A phenylalanine ends the chain of the target, a 2Fe-2S ferredoxin-type domain-containing protein from the Bacteroidota/Chlorobiota group. That aromatic residue belongs to a site made mostly of loops, with cysteines, glycines, valines and several acidic side chains. The binder is a helical minibinder of 82 residues. Every structure here is modelled, and each gain, loss or tie is a computational estimate, not a measurement.

Target sequence: MSRLVKVKLYGENYTIEVESDESILQAAFRAGLDPPFSCQVGVCGSCMAKLESGQVVMDERDALTDEEIDNGFILTCQSHPITDDCYVNYDF

Starting binder: SLLERIIRRQLRMFAREYGVSDDSYVRWRIRMLAERMLRVARKRFRLSDEELERLINEEMTSNKKSLYKAYLAHKREEAAQQ

Structure prediction before any mutation:
């Protein structure tokens, strides 16, 4: 099962398909996009985006503060859409 | 502080490489990223302040191009709103 997710990246809007077993970041790479990410374990902070609509579940969110979560920030490397209206903004 | 040293260095490097200085959007993005990286690194590693500074600066430097692309998109949208 997959969901369509809208993505704003570097001023352009895209629609990508996110499989149930992949993160939004993985799906963005599979779709040919080049979103920001960090290669170092434990200090990854660059895969962050703002969820403008929809809902996701995050595998781990300990790197986000309660304020960041309240403001709609997600870690796309940990995020899986659970609604069909997700809009992910990397240009926040 | 360690955080302020990181922010100052990254702002200087960004200005030098891309010619962008004194921009509130860039300052906000750099601060947000540095704060997060420092918070996470302190939680996960037992490193000296010097080692933390080096690690975070290296990580942020590898992300400068992405930040510049975001900055250009942000400025383009600001111009379109006028």
């Amino acid at each position: 099962m997959s969901r369509l997710v809208k993505v704003k990246l570097y001023g352009e809007n895209y629609t990508i398909e996110v499989e149930s077993d992949e993160s939004i970041l993985q799906a963005a790479f599979r779709a040919g996009l080049d979103p920001p990410f960090s290669c170092q374990v434990g200090v990854c902070g660059s895969c962050m985006a703002k969820l403008e609509s929809g809902q996701v579940v995050m595998d781990e969110r300990d790197a986000l503060t309660d304020e960041e979560i309240d403001n709609g920030f997600i870690l796309t490397c940990q995020s899986h859409p659970i609604t069909d209206d997700c809009y992910v903004n990397y240009d926040f | 502080s360690l955080l302020e040293r990181i922010i100052r260095r990254q702002l200087r490097m960004f200005a030098r490489e891309y010619g962008v200085s004194d921009d509130s959007y860039v300052r906000w993005r750099i601060r947000m990223l540095a704060e997060r990286m420092l918070r996470v690194a302190r939680k996960r590693f037992r490193l000296s302040d010097e080692e933390l500074e080096r690690l975070i600066n290296e990580e942020m430097t590898s992300n400068k191009k992405s930040l510049y692309k975001a900055y250009l998109a942000h400025k383009r949208e600001e111009a379109a709103q006028q």

The binder's second helix runs from the target's terminal F92, past M48, G45 and V43, to E60 and A63. Its third helix meets the target at S38, Q40 and S46, and farther along at Y10, D34 and K8. Each trial makes replacements in the working design, the best binder so far, and is compared with it.

Trial 1. Introduce K43R and what you get is no shift in predicted binding. The lysine, on the second helix, only grazes target D62, whereas arginine lies against it and hydrogen-bonds to its backbone. Binder S66 also gains contact with target P36, while binder E59 stops packing against target Q40. The exchange brings no net benefit, and lysine stays.

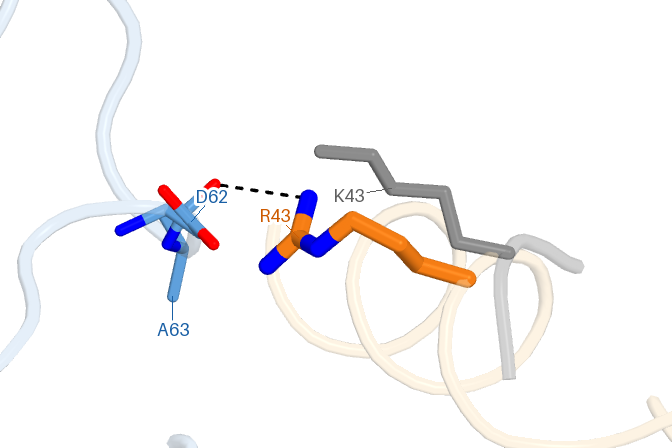
K43R beside target D62 and A63, with the old side chain in gray, the new one in orange and target residues in blue. Dashes in these pictures mark polar contacts in a single prediction; the text counts only contacts that most of the models share.

Trial 2. Basically, E59V pushes predicted binding nowhere. The glutamate, on the third helix, hydrogen-bonds to target S38 and rests against Q40. Valine is shorter and nonpolar, and just brushes S38. The glutamate is retained, though its contacts appear dispensable.

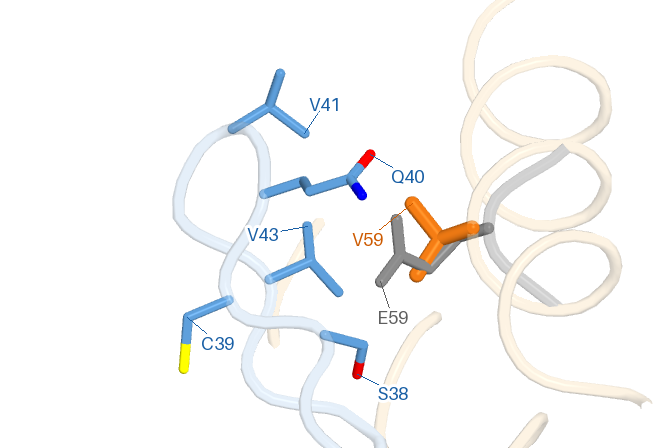
E59V with target S38, C39, Q40, V41 and V43.

Trial 3. Per the model, binding after L33T moves neither up nor down. Leucine reaches from the second helix to target G45, where the absence of a side chain lets it approach the backbone. The smaller threonine hardly gets there, and binder E59 loses its packing with target Q40. Neither loss seems costly, and the working design is unchanged.

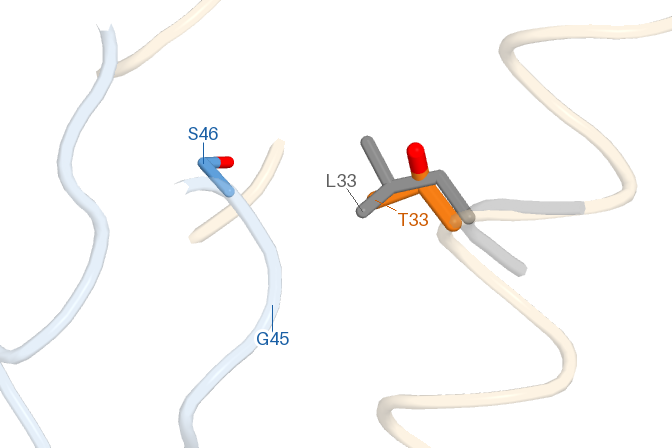
L33T with target G45 and S46.

Trial 4. Following A41L, the modelled complex shows essentially unchanged binding. Alanine on the second helix scarcely reaches target V43, while leucine sits against both V41 and V43. Binder E59 again loses its packing with target Q40. Leucine is a natural partner for valines, but the added contact does not earn it a place.

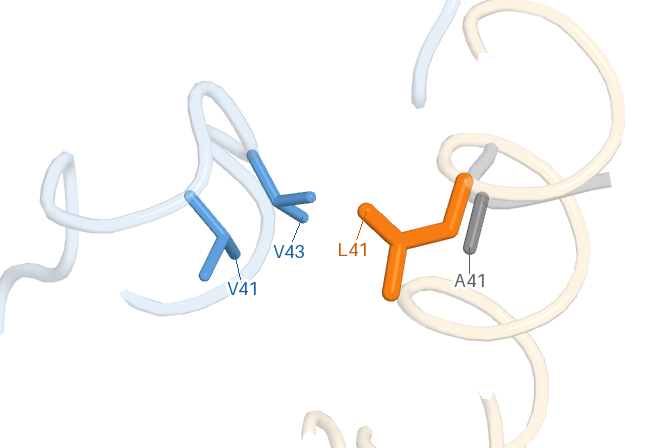
A41L with target V41 and V43.

Trial 5. When Y25K is applied, the predicted hold on the target should stay about the same. Tyrosine on the second helix hydrogen-bonds to the backbone of target F92, and lysine makes that bond too, although binder M32 slips off target F73. The two side chains differ greatly, but both end in a hydrogen-bond donor, which may be what counts. Tyrosine remains.

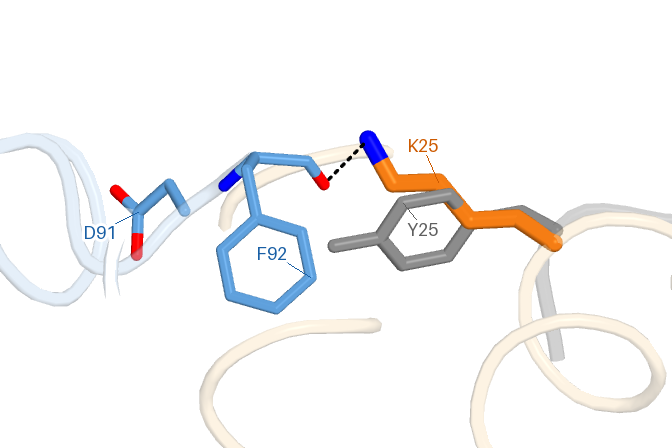
Y25K with target D91 and F92.

Trial 6. Introduce K43R and E59V together and what you get is no real change in computed binding. As in the separate trials, arginine gains packing and a backbone hydrogen bond at target D62, while valine gives up the glutamate's hold on target S38 and Q40. The pairing reveals no hidden benefit and is dropped.

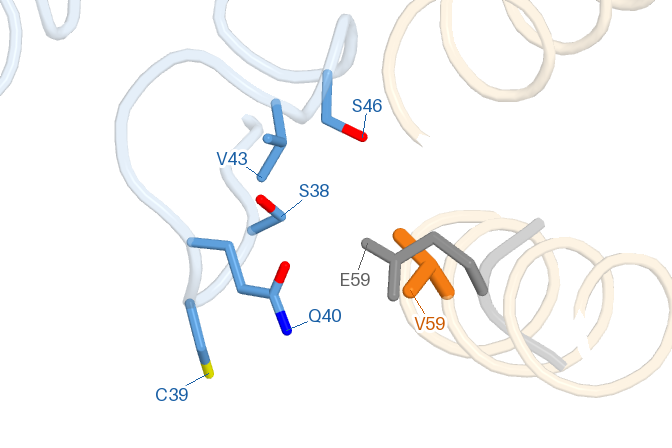
E59V, one replacement of the pair, with target S38, C39, Q40, V43 and S46.

Trial 7. Basically, E59F leaves predicted binding where it is. The ring lies against target S38 and V41, in place of the glutamate's hydrogen bond to S38 and packing with Q40. Acidic, small nonpolar and aromatic side chains all fare alike here, suggesting a permissive position. Glutamate stays.

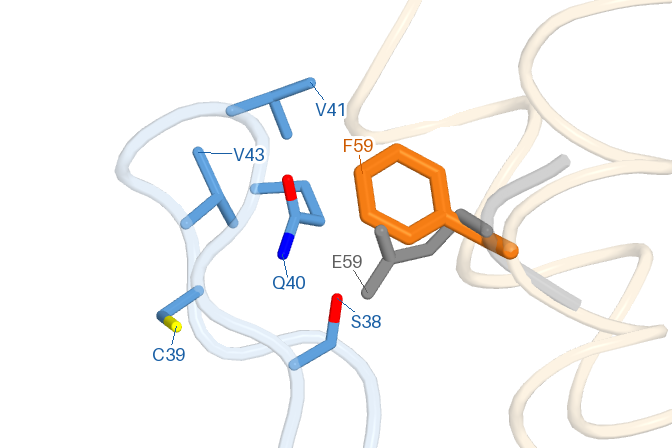
E59F with target S38, C39, Q40, V41 and V43.

Trial 8. Per the model, binding after L55Y holds level with the working design. Leucine on the third helix is only just in reach of target V43, and the bulkier tyrosine finds no lasting partner. Binder L33 and E59 also lose their packing with target G45 and Q40, respectively. The leucine probably has little contact to lose, and the replacement is set aside.

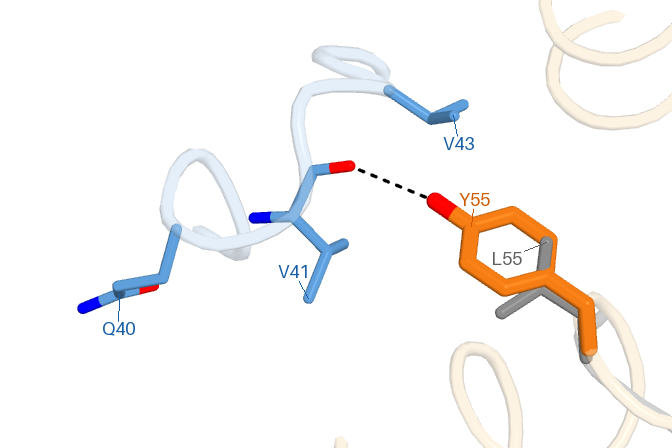
L55Y with target Q40, V41 and V43.

Trial 9. Following R36N, the modelled complex shows greatly improved binding. Arginine, in the middle of the second helix, lies against target G45 and M48 and hydrogen-bonds to the backbone of A63. Asparagine simply rests on A63. Binder W28 gains contact with target F73, but binder R39 loses its salt bridge to target E68, and binder E35 comes close to that same negative charge.

These contacts do not explain so large a gain. One possibility is that the long, charged arginine is awkward to bury here, and a short, neutral side chain lets the helix settle more comfortably. R36N enters the working design.

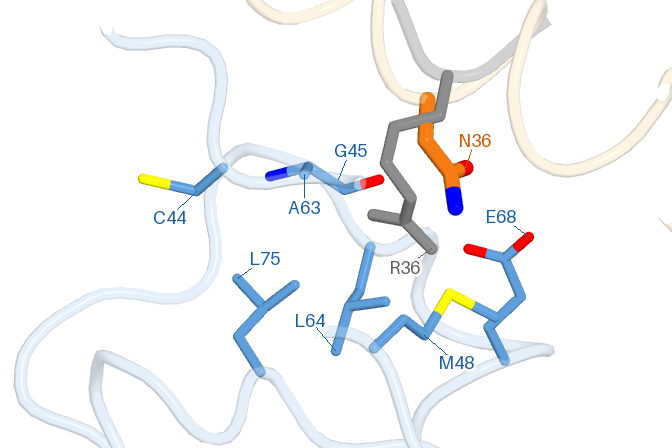
R36N with target C44, G45, M48, A63, L64, E68 and L75.

Trial 10. When Y25L and E77P are applied, predicted binding should weaken sharply. In the working design, Y25 now hydrogen-bonds to the backbones of target D91 and F92, while E77, on the third helix, forms a salt bridge with target K8 and sits near the like-charged D91. The variant cannot be placed on the target with confidence, so its contacts are unknown. Leucine has no side-chain donor, and proline removes the charge and may disrupt the helix. Either or both could be responsible, and neither is kept.

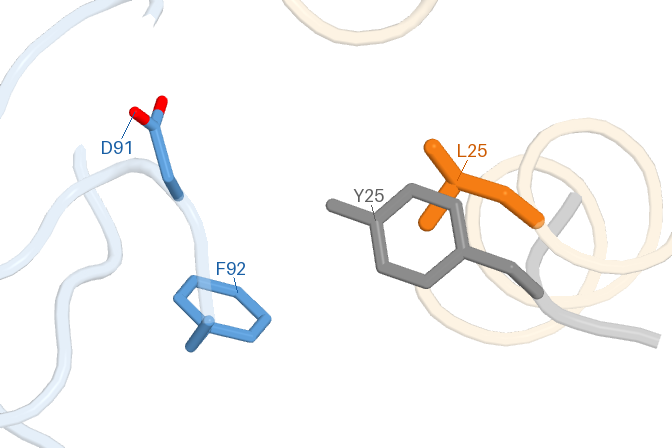
Y25L, one replacement of the pair, with target D91 and F92.

Trial 11. Introduce K43R, now alongside N36, and what you get is no shift in expected binding. In this background the lysine already lies against target D62 and forms a salt bridge with it. Arginine does the same, while binder E59 loses packing with target S38. Either basic residue seems adequate, and lysine stays.

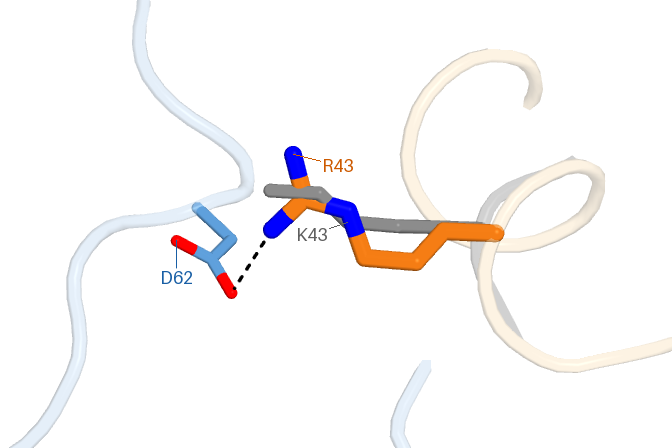
K43R with target D62.

Trial 12. Basically, Y25F pushes predicted binding downward. Without the hydroxyl, the hydrogen bonds to the backbones of target D91 and F92 disappear, and the ring makes only glancing contact with them. Since lysine preserved a hydrogen bond and was tolerated in the starting design, this position appears to need a donor more than a ring. That would also fit the leucine in trial 10. Tyrosine is retained.

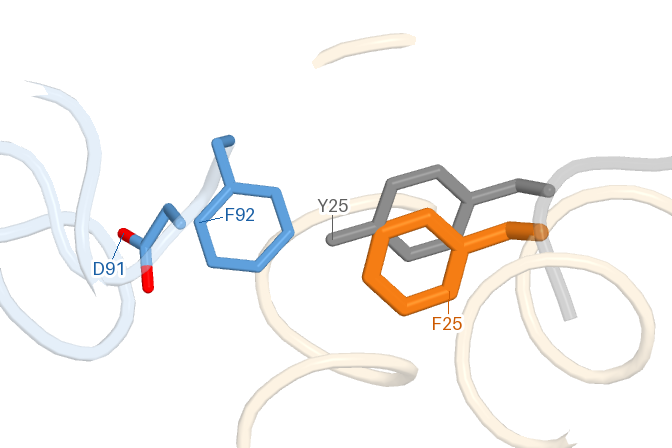
Y25F with target D91 and F92.

Trial 13. Per the model, binding after R29K moves downward. Arginine, one helical turn from Y25, both lies against target F92 and hydrogen-bonds to its backbone. Lysine keeps the packing but loses the bond. Binder W28 and M32 also come off target F73, and binder E35 moves away from target E68. Positive charge alone seems insufficient: arginine's longer reach and broad, donor-rich tip probably suit the end of the target's chain better. Arginine stays.

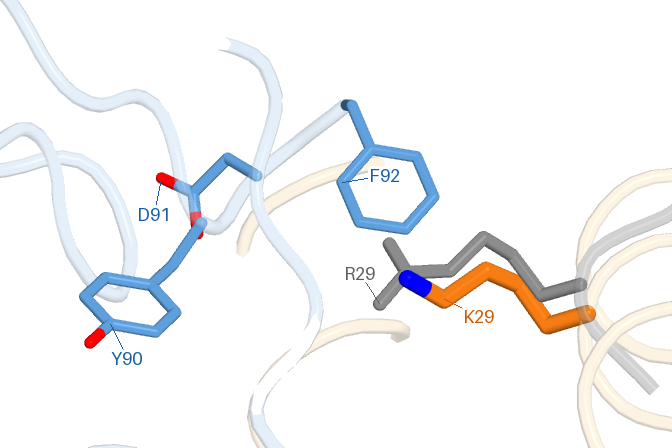
R29K with target Y90, D91 and F92.

Trial 14. Following R44S, the modelled complex shows about the same binding. Arginine on the second helix forms a salt bridge with target E60 and a hydrogen bond to the backbone of G42, while serine keeps no stable contact. Such polar contacts may gain little over contact with water, which could explain the tie. The working design keeps R44.

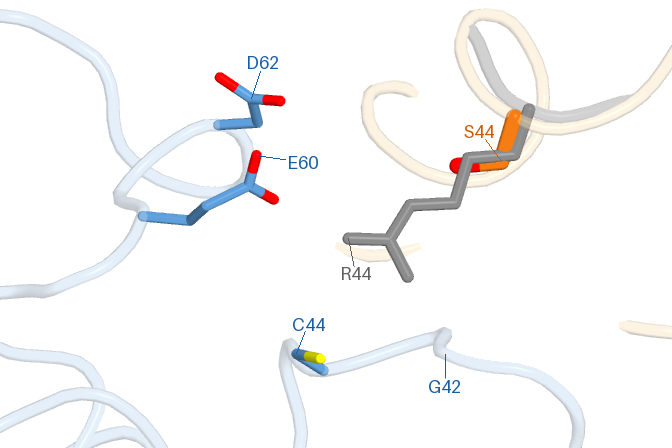
R44S with target G42, C44, E60 and D62.

Trial 15. When A70L is applied, predicted binding should strengthen greatly. Alanine on the third helix falls almost short of target Y10 and D91, whereas leucine fits against both, plausibly filling a gap and covering part of the tyrosine ring. Binder L33 also gains contact with target S46, and binder E35 moves away from target E68. Binder W28 and M32 lose target F73, as they did with R29K, so that contact is apparently not essential. A70L joins R36N in the working design.

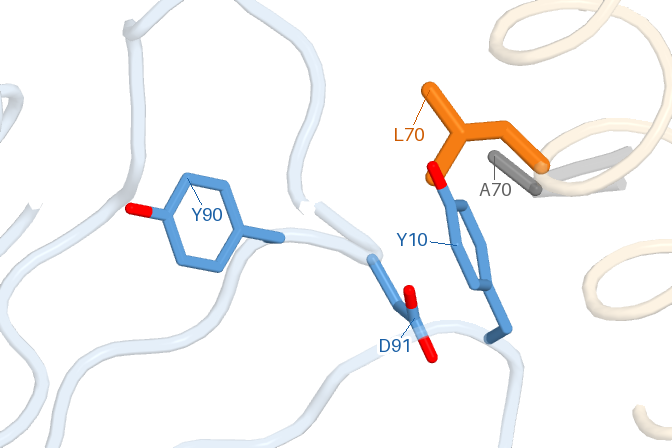
A70L with target Y10, Y90 and D91.

Trial 16. Introduce V40H and N63Y and what you get is an improvement in predicted binding. On the second helix, valine touches target V43, D62 and A63. Histidine keeps V43 and A63, trades D62 for C44, and hydrogen-bonds to E60 and the C44 backbone, as suits a ring that can both pack and make polar contacts. On the third helix, asparagine's hydrogen bond to target S46 gives way to tyrosine lying against target P36, a common aromatic–proline pairing.

Elsewhere, binder L55 meets target V43, binder E59 meets target C39, and binder S62 hydrogen-bonds to target S38. Neither replacement is tested alone, so the credit belongs to the pair, and both are carried forward.

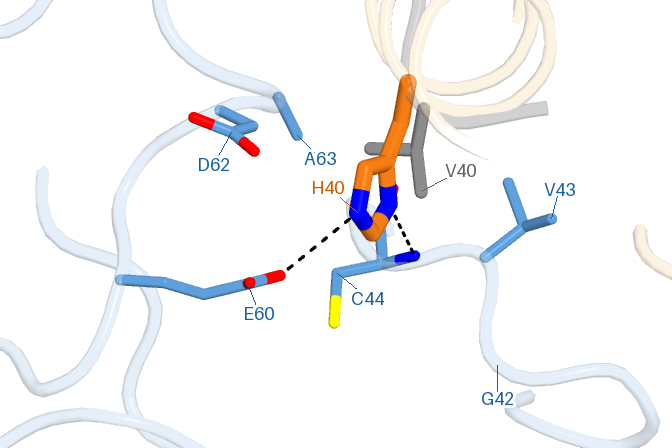
V40H, one replacement of the pair, with target G42, V43, C44, E60, D62 and A63.

The best design overall carries R36N, V40H, N63Y and A70L. It is predicted to bind far better than the starting binder, and its interface is modelled with confidence.

Final binder: SLLERIIRRQLRMFAREYGVSDDSYVRWRIRMLAENMLRHARKRFRLSDEELERLINEEMTSYKKSLYKLYLAHKREEAAQQ

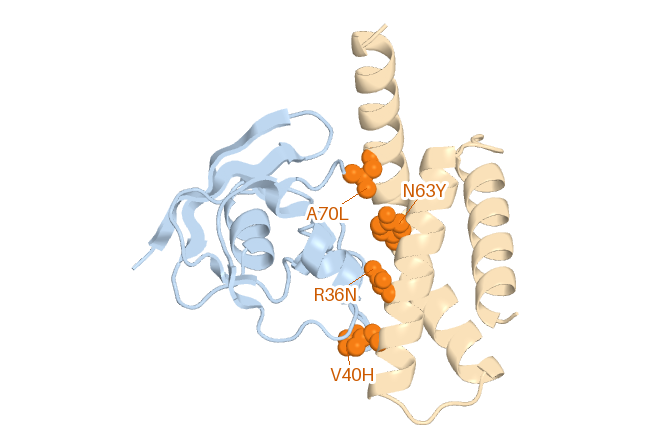
The whole final complex, with the target in pale blue, the binder in pale orange and side chains that differ from the start as orange spheres.

The predictions favor a binder that holds the end of the target's chain with hydrogen-bond donors: tyrosine at binder position 25, where lysine is also tolerated, and arginine at 29, with W28 and M32 packed around target F92. The largest computed gains come from a short, neutral asparagine at binder position 36, against target A63, and a hydrophobic leucine at 70, against target Y10 and D91. Histidine at 40, by target C44 and E60, is favored together with tyrosine at 63, on target P36.

The predictions argue against arginine at binder position 36, lysine at 29, phenylalanine at 25, and leucine at 25 combined with proline at 77. Binder positions 33, 41, 43, 44, 55 and 59 are indifferent to the replacements tried, so an added contact is not, by itself, a reason to expect tighter binding.